# Side-chain changes in a minibinder against pyridoxamine 5'-phosphate oxidase

The starting design was a 68-residue helical minibinder, modelled with its first and third helices against pyridoxamine 5'-phosphate oxidase from Alphaproteobacteria. All structures and effects described here came from computation, and none was confirmed by experiment.

Target sequence: MDETLRREIVDILNRAKDMTLATIREDGYPQATTVSYASSGLHLYFGCADQSQKARNIAHDDRVSVAIALPYETWEQIRGVSLAGRAQRLTAPAEIDQAVRLMLAKFPQLAQYATQGLEGVALYRIVPEVFSVLDYRKGFGHTEFAEARDGTEPDRVEEADLESFPASDPPSWTGTSLR

Starting binder sequence: DDDDDDDDDNKEIVKLIVELFNAMLKKQKDGDGNSEDDKIIRRLKRKLRKRMKPDDADRVIFFLRSML

On the binder's first helix, V14 and I17 rested against target Y113, while F21 lay against target L118 and V121. On the third helix, R59 formed a salt bridge with target D18 and a hydrogen bond with target S36, and D56 and V60 met the target helix around Q109. Binder F62 covered target D18 and T34, and binder F63 sat against target S36, F107 and L110. Near the end of the chain, S66 and M67 made hydrogen bonds involving backbone atoms with target S36, K54 and A49.

Each round made one mutation in the binder and compared the result with the template, meaning the best design up to that point.

## Round 1: F62K

Replacing F62 on the third helix with lysine was computed to be strongly unfavorable. The phenylalanine had lain against target D18 and T34. The lysine formed a salt bridge with D18 but no longer engaged T34. Elsewhere, binder F21 lost touch with target L118, and binder V60 with target Q109.

A positive charge beside an aspartate can look attractive, but charged groups pay a price for leaving water, and D18 already had a partner in binder R59. The new ion pair probably could not make up for the broad surface of the ring. The starting design remained the template.

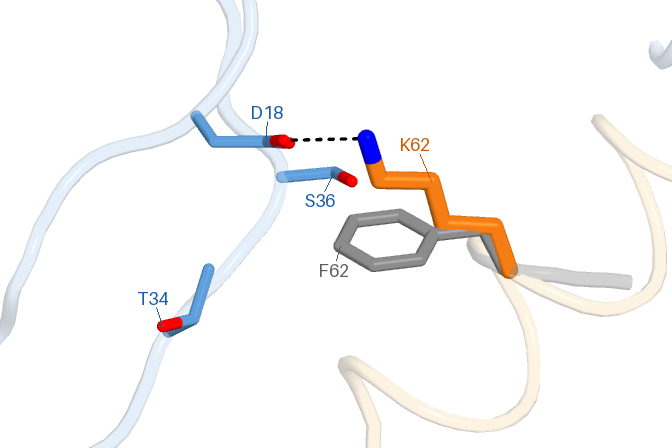
F62K beside target D18, T34 and S36, with the old side chain in gray, the new one in orange and the target's residues in blue. Dashes in these pictures mark polar contacts in a single prediction; the text counts only contacts that most of the models share.

## Round 2: V14A

V14A, on the first helix, was predicted to be beneficial. Both valine and alanine touched target Y113, so the contacts alone did not account for the gain. A smaller side chain may have let the helix settle more comfortably against the tyrosine, and alanine also favors a helical backbone more than the β-branched valine does. The mutation was carried forward into the template.

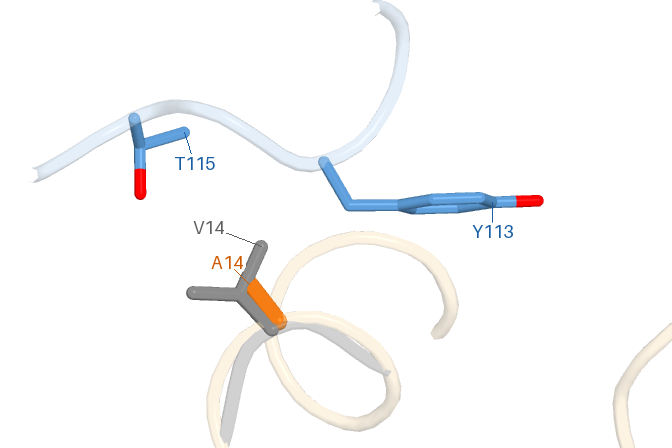
V14A near target Y113 and T115, with the old binder laid onto the new pose.

## Round 3: I13V

Shortening the neighboring I13 to valine was predicted to be neutral. In the template, this isoleucine leaned against target Y113, and the valine did the same. The methyl group that was removed apparently added little to that contact. The template kept I13.

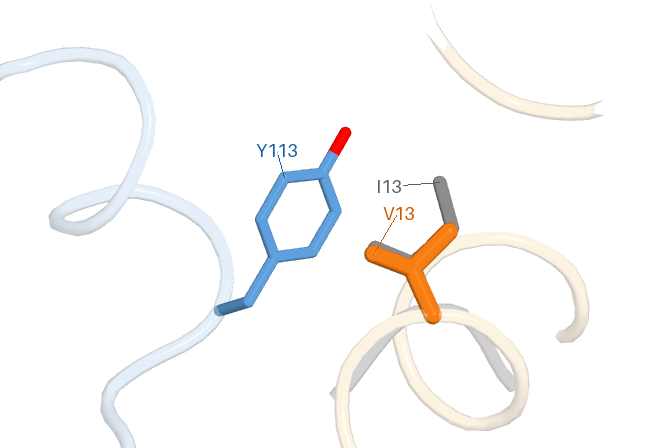
I13V next to target Y113.

## Round 4: D32L

D32L, in a binder loop, brought neither a predicted gain nor a loss. Neither the aspartate nor the leucine had a lasting partner on the target. Exchanging a charge for a hydrophobic group can help when there is a surface to bury it against, but the leucine seemed to find none. It was not retained.

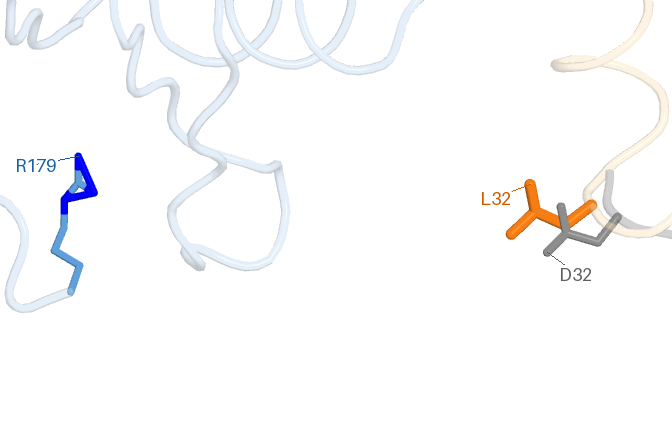
D32L, with target R179 drawn nearby.

## Round 5: D1S

At the binder's N-terminus, D1S was predicted to be tolerated, with no real change. This residue began an acidic stretch and stayed clear of the target as either aspartate or serine. Removing one charge away from the interface apparently mattered little, and the template was unchanged.

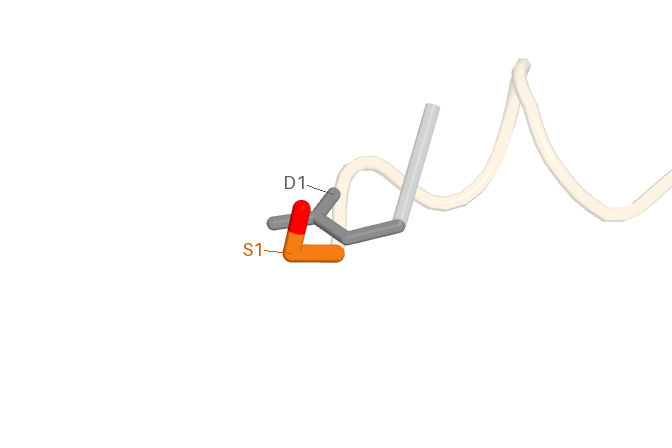
D1S, with no target residue close enough to be drawn.

## Round 6: F21V

F21V, on the first helix, was expected to reduce affinity sharply. The phenylalanine had reached the hydrophobic side chains of target L118 and V121. The valine met neither and touched target Y113 instead, as the binder moved on the target surface.

That movement took binder N10, I13 and M52 away from Y113. New contacts appeared between binder N10 and target Q112 and between binder V18 and target Q116, and binder D56 gained a hydrogen bond to target Q109, but these did not compensate. Valine was probably too short to reach the hydrophobic patch that had helped hold the helix in place. F21 stayed in the template.

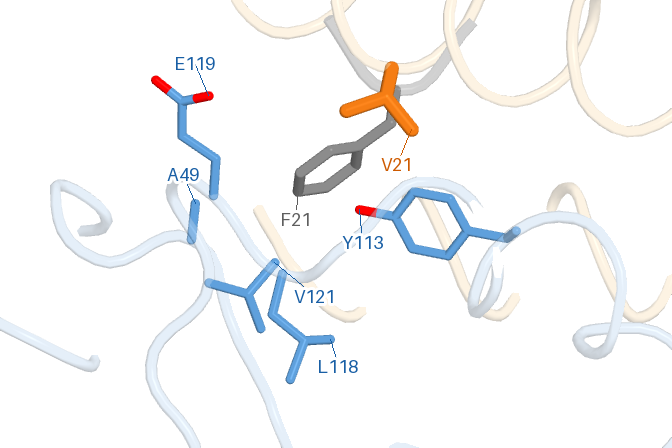
F21V among target A49, Y113, L118, E119 and V121.

## Round 7: E36N

Changing E36 to asparagine was computed to be neutral. The position lay on the binder's second helix and did not consistently contact the target before or after the mutation. The lost negative charge therefore cost no interface interaction, and the template kept its glutamate.

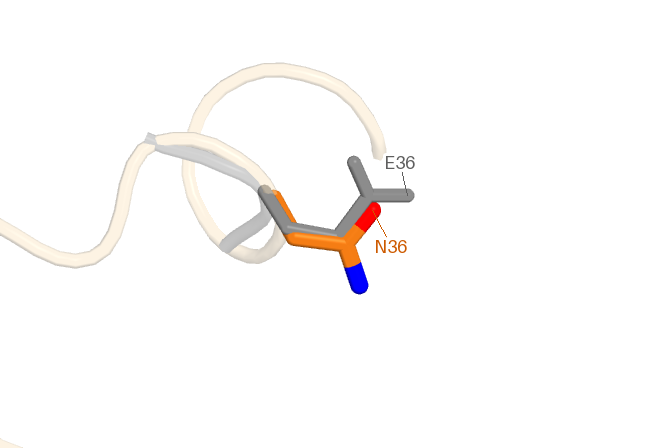
E36N, with no target residue near enough to appear.

## Round 8: K26N

K26N, toward the end of the first helix, was expected to leave affinity about where it was. Neither residue held a persistent contact with the target. The binder's modelled placement did move, although the contacts at this position offered no reason why. The mutation was not carried forward.

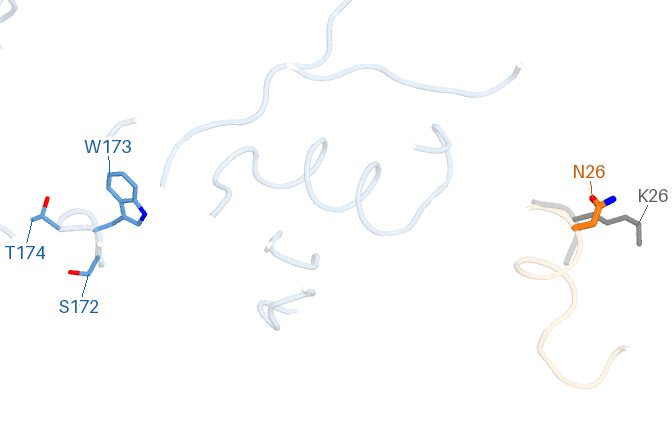
K26N, shown with target S172, W173 and T174.

## Round 9: F21W

Tryptophan in place of F21 was predicted to be advantageous. It preserved the phenylalanine's contacts with target L118 and V121, extended to target A49, and made a hydrogen bond to the backbone of target E119. The binder also adjusted its position.

Tryptophan offers a larger ring system than phenylalanine, along with an NH group that can donate a hydrogen bond. That combination plausibly suited a hydrophobic patch bordered by accessible loop backbone, though this mutation could not separate the value of the extra surface from that of the bond. The template now carried both V14A and F21W.

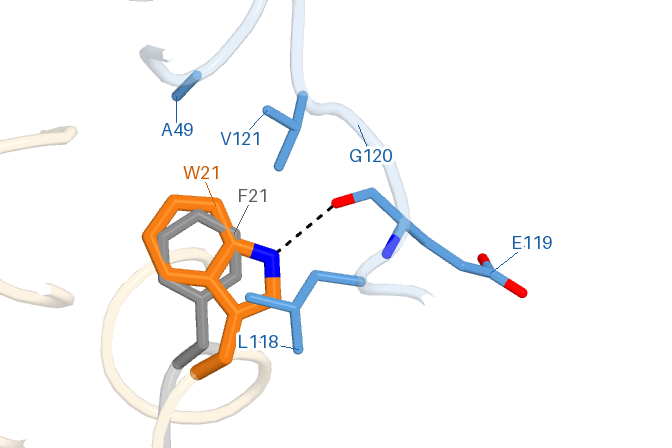
F21W among target A49, L118, E119, G120 and V121.

## Round 10: I41V

I41V, on the second helix, was predicted to be tolerated without benefit. Neither isoleucine nor valine engaged the target in any sustained way. The change removed just one methyl group outside the interface, which was consistent with its lack of effect. I41 was kept.

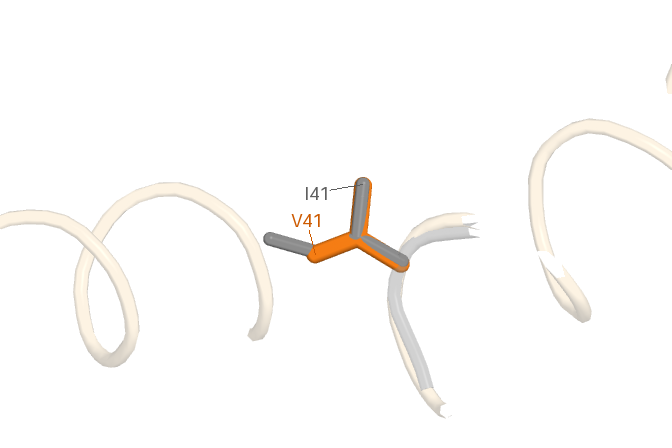
I41V, with no target residue within drawing distance.

## Round 11: K27L

For K27L, near the end of the first helix, the predicted effect was neutral. The lysine had no regular contact with the target, and the leucine acquired none. As at binder position 32, added hydrophobicity seemed to be of no use without a surface to meet. The template stayed as it was.

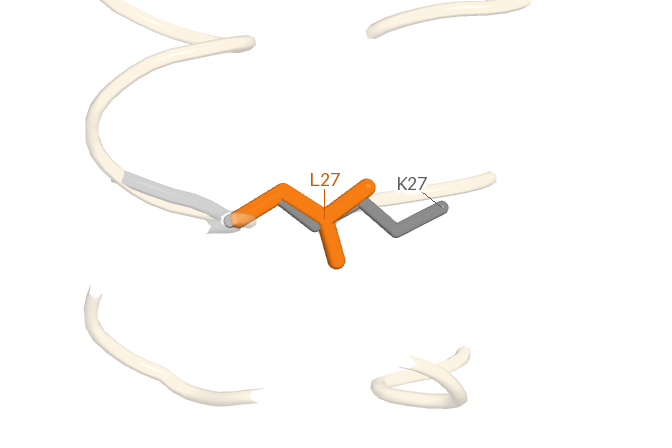
K27L, with no target residue close enough to show.

## Round 12: F63Y

F63Y, on the third helix, was predicted to be severely damaging. In the template, the phenylalanine nestled among target S36, M103, F107 and L110. The tyrosine lost all of these partners, instead touching target P108 and forming a hydrogen bond with target Q109.

Tyrosine differs from phenylalanine only by a hydroxyl group, but that group needs both room and a polar partner. The largely hydrophobic pocket probably could not accommodate it, and the hydrogen bond made elsewhere did not replace the lost packing. The template retained F63.

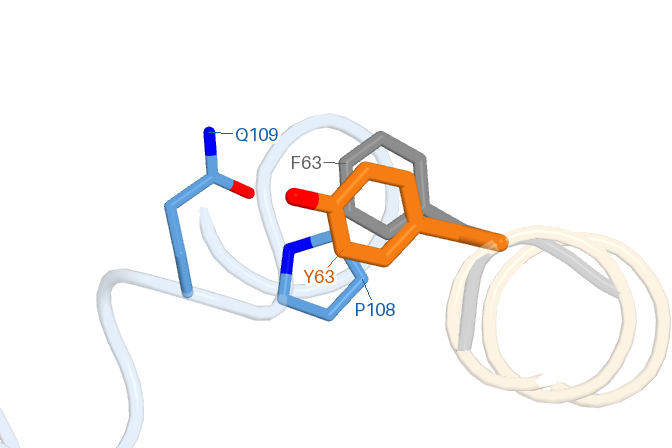
F63Y near target P108 and Q109, with the old binder laid onto the new pose.

## Round 13: I13Y

Placing tyrosine at I13 was computed to make little difference. The isoleucine had touched target Y113, whereas the new ring found no stable contact. Binder A14 and I17 gained contact with target A114, and I17 also reached target L110. Meanwhile, binder M52, V60 and F63 lost touch with target Y113, L110 and M103, respectively.

These changes may have roughly cancelled. Together with I13V, the result suggested that position 13 was a forgiving site at the rim of the interface. The isoleucine remained.

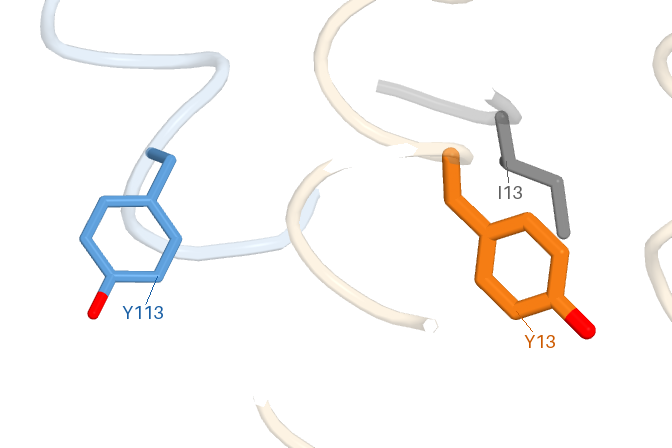
I13Y beside target Y113.

## Round 14: F63N

F63N produced a predicted loss. The phenylalanine's contacts with target S36, M103, F107 and L110 disappeared, and the binder adopted a different placement. There, the asparagine touched target P108 and hydrogen-bonded to the backbone of target A105 and K106.

Asparagine is small and polar, whereas tyrosine is large and aromatic, yet neither stayed in the pocket. Their shared polar group suggested that the site preferred a wholly nonpolar side chain, with lost bulk perhaps also counting against asparagine. F63 again stayed in the template.

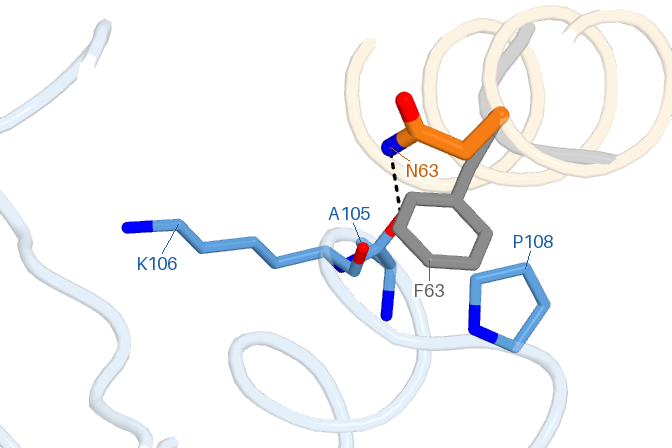
F63N near target A105, K106 and P108, with the old binder laid onto the new pose.

## Round 15: L25V

L25V, one helical turn beyond binder W21, was predicted to be neutral. The leucine had only grazed target A49 and E119, and the shorter valine made no dependable contact. Such a marginal interaction was evidently worth little, even beside an important site. The mutation was not adopted.

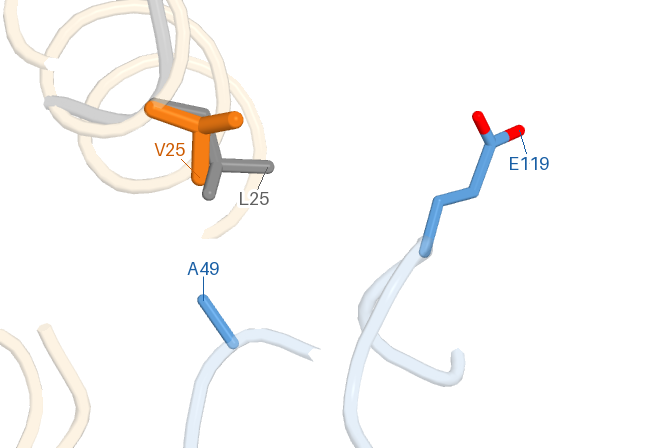
L25V near target A49 and E119.

## Round 16: A14L

Enlarging A14 to leucine was computed to be unfavorable. The leucine kept the alanine's contact with target Y113 and added one with target A114, so the loss came despite a wider reach.

Alanine had now outperformed both valine and leucine here. Because leucine forms helices readily, helix preference alone could not explain both results. The simpler inference was that space against Y113 was tight, and that larger side chains hindered a close approach. The template kept A14.

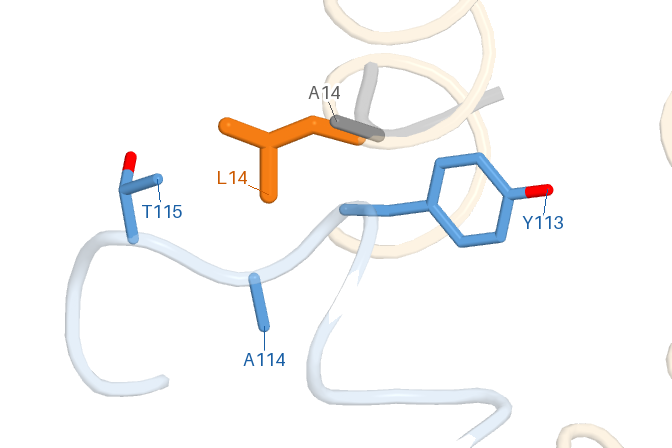
A14L beside target Y113, A114 and T115.

## Round 17: W21L

W21L gave a large predicted loss. The tryptophan's contacts with target A49, L118 and V121 vanished, as did its hydrogen bond to the backbone of target E119. The leucine merely brushed target Y113. Binder M67 picked up a contact with target V121, but this was not enough to compensate.

Leucine and valine are both hydrophobic, yet both fared poorly at position 21. The site appeared to need the reach and broad face of an aromatic ring. W21 was retained.

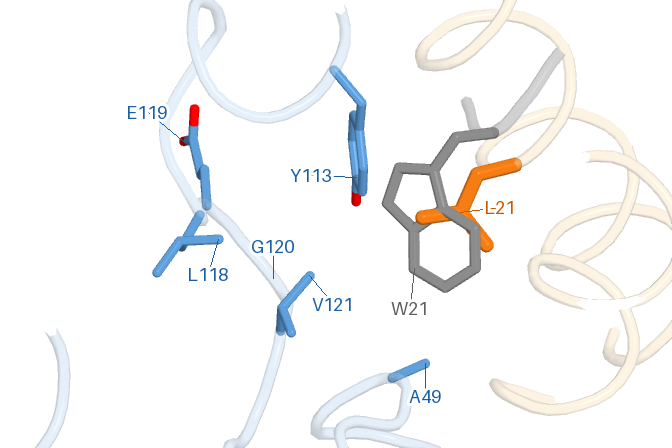
W21L among target A49, Y113, L118, E119, G120 and V121.

## Round 18: L68I

At the binder's C-terminus, L68I was expected neither to enhance nor to reduce affinity appreciably. The leucine had made a hydrogen bond through its backbone to target K54, while the isoleucine only skimmed target S52 and K54. Chain ends are often mobile, which may explain why losing that bond had so little effect. The template kept L68.

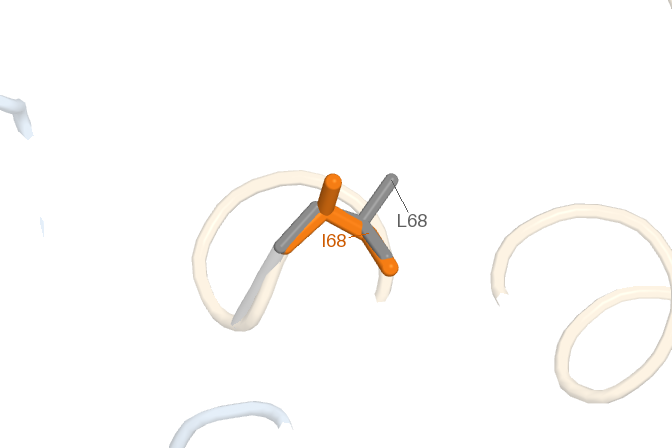
L68I, with no target residue close enough to be drawn.

## The final design

The best design combined V14A and F21W. It was predicted to bind far better than the starting design, and its interface was modelled with confidence.

Final binder sequence: DDDDDDDDDNKEIAKLIVELWNAMLKKQKDGDGNSEDDKIIRRLKRKLRKRMKPDDADRVIFFLRSML

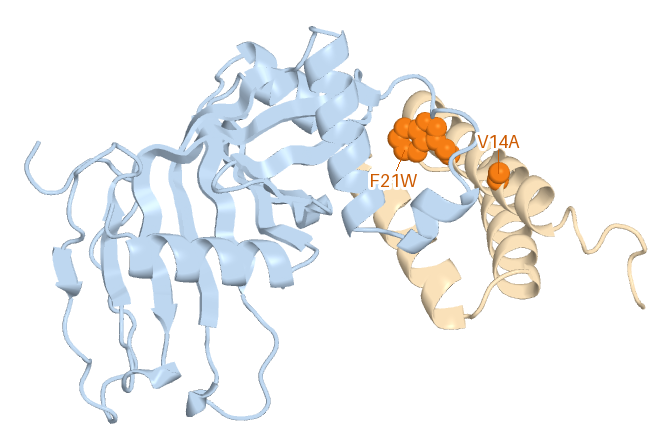
The whole final complex, with the target in pale blue, the binder in pale orange and the side chains that differ from the start as orange spheres.

## What the predictions favor for this target

The predictions favored aromatic side chains at binder positions 21, 62 and 63. At position 21, tryptophan did best, covering target A49, L118 and V121 while bonding to the backbone of target E119. At position 62, phenylalanine over target D18 and T34 was much preferred to lysine. At position 63, phenylalanine suited the pocket formed by target S36, M103, F107 and L110 better than either polar replacement.

Against target Y113, the predictions favored a small residue, alanine, at binder position 14, while position 13 accepted varied side chains. Binder R59, S66 and M67 supplied a salt bridge and hydrogen bonds involving target D18, S36, K54 and A49, although these binder positions were never mutated and their individual worth remained untested.

Changes outside the interface or at its fringe offered little predicted benefit. The changes to avoid, by these predictions, were aliphatic replacements at position 21, extra bulk at position 14, and polar or charged groups that gained a hydrogen bond or salt bridge at the cost of the aromatic packing at positions 62 and 63.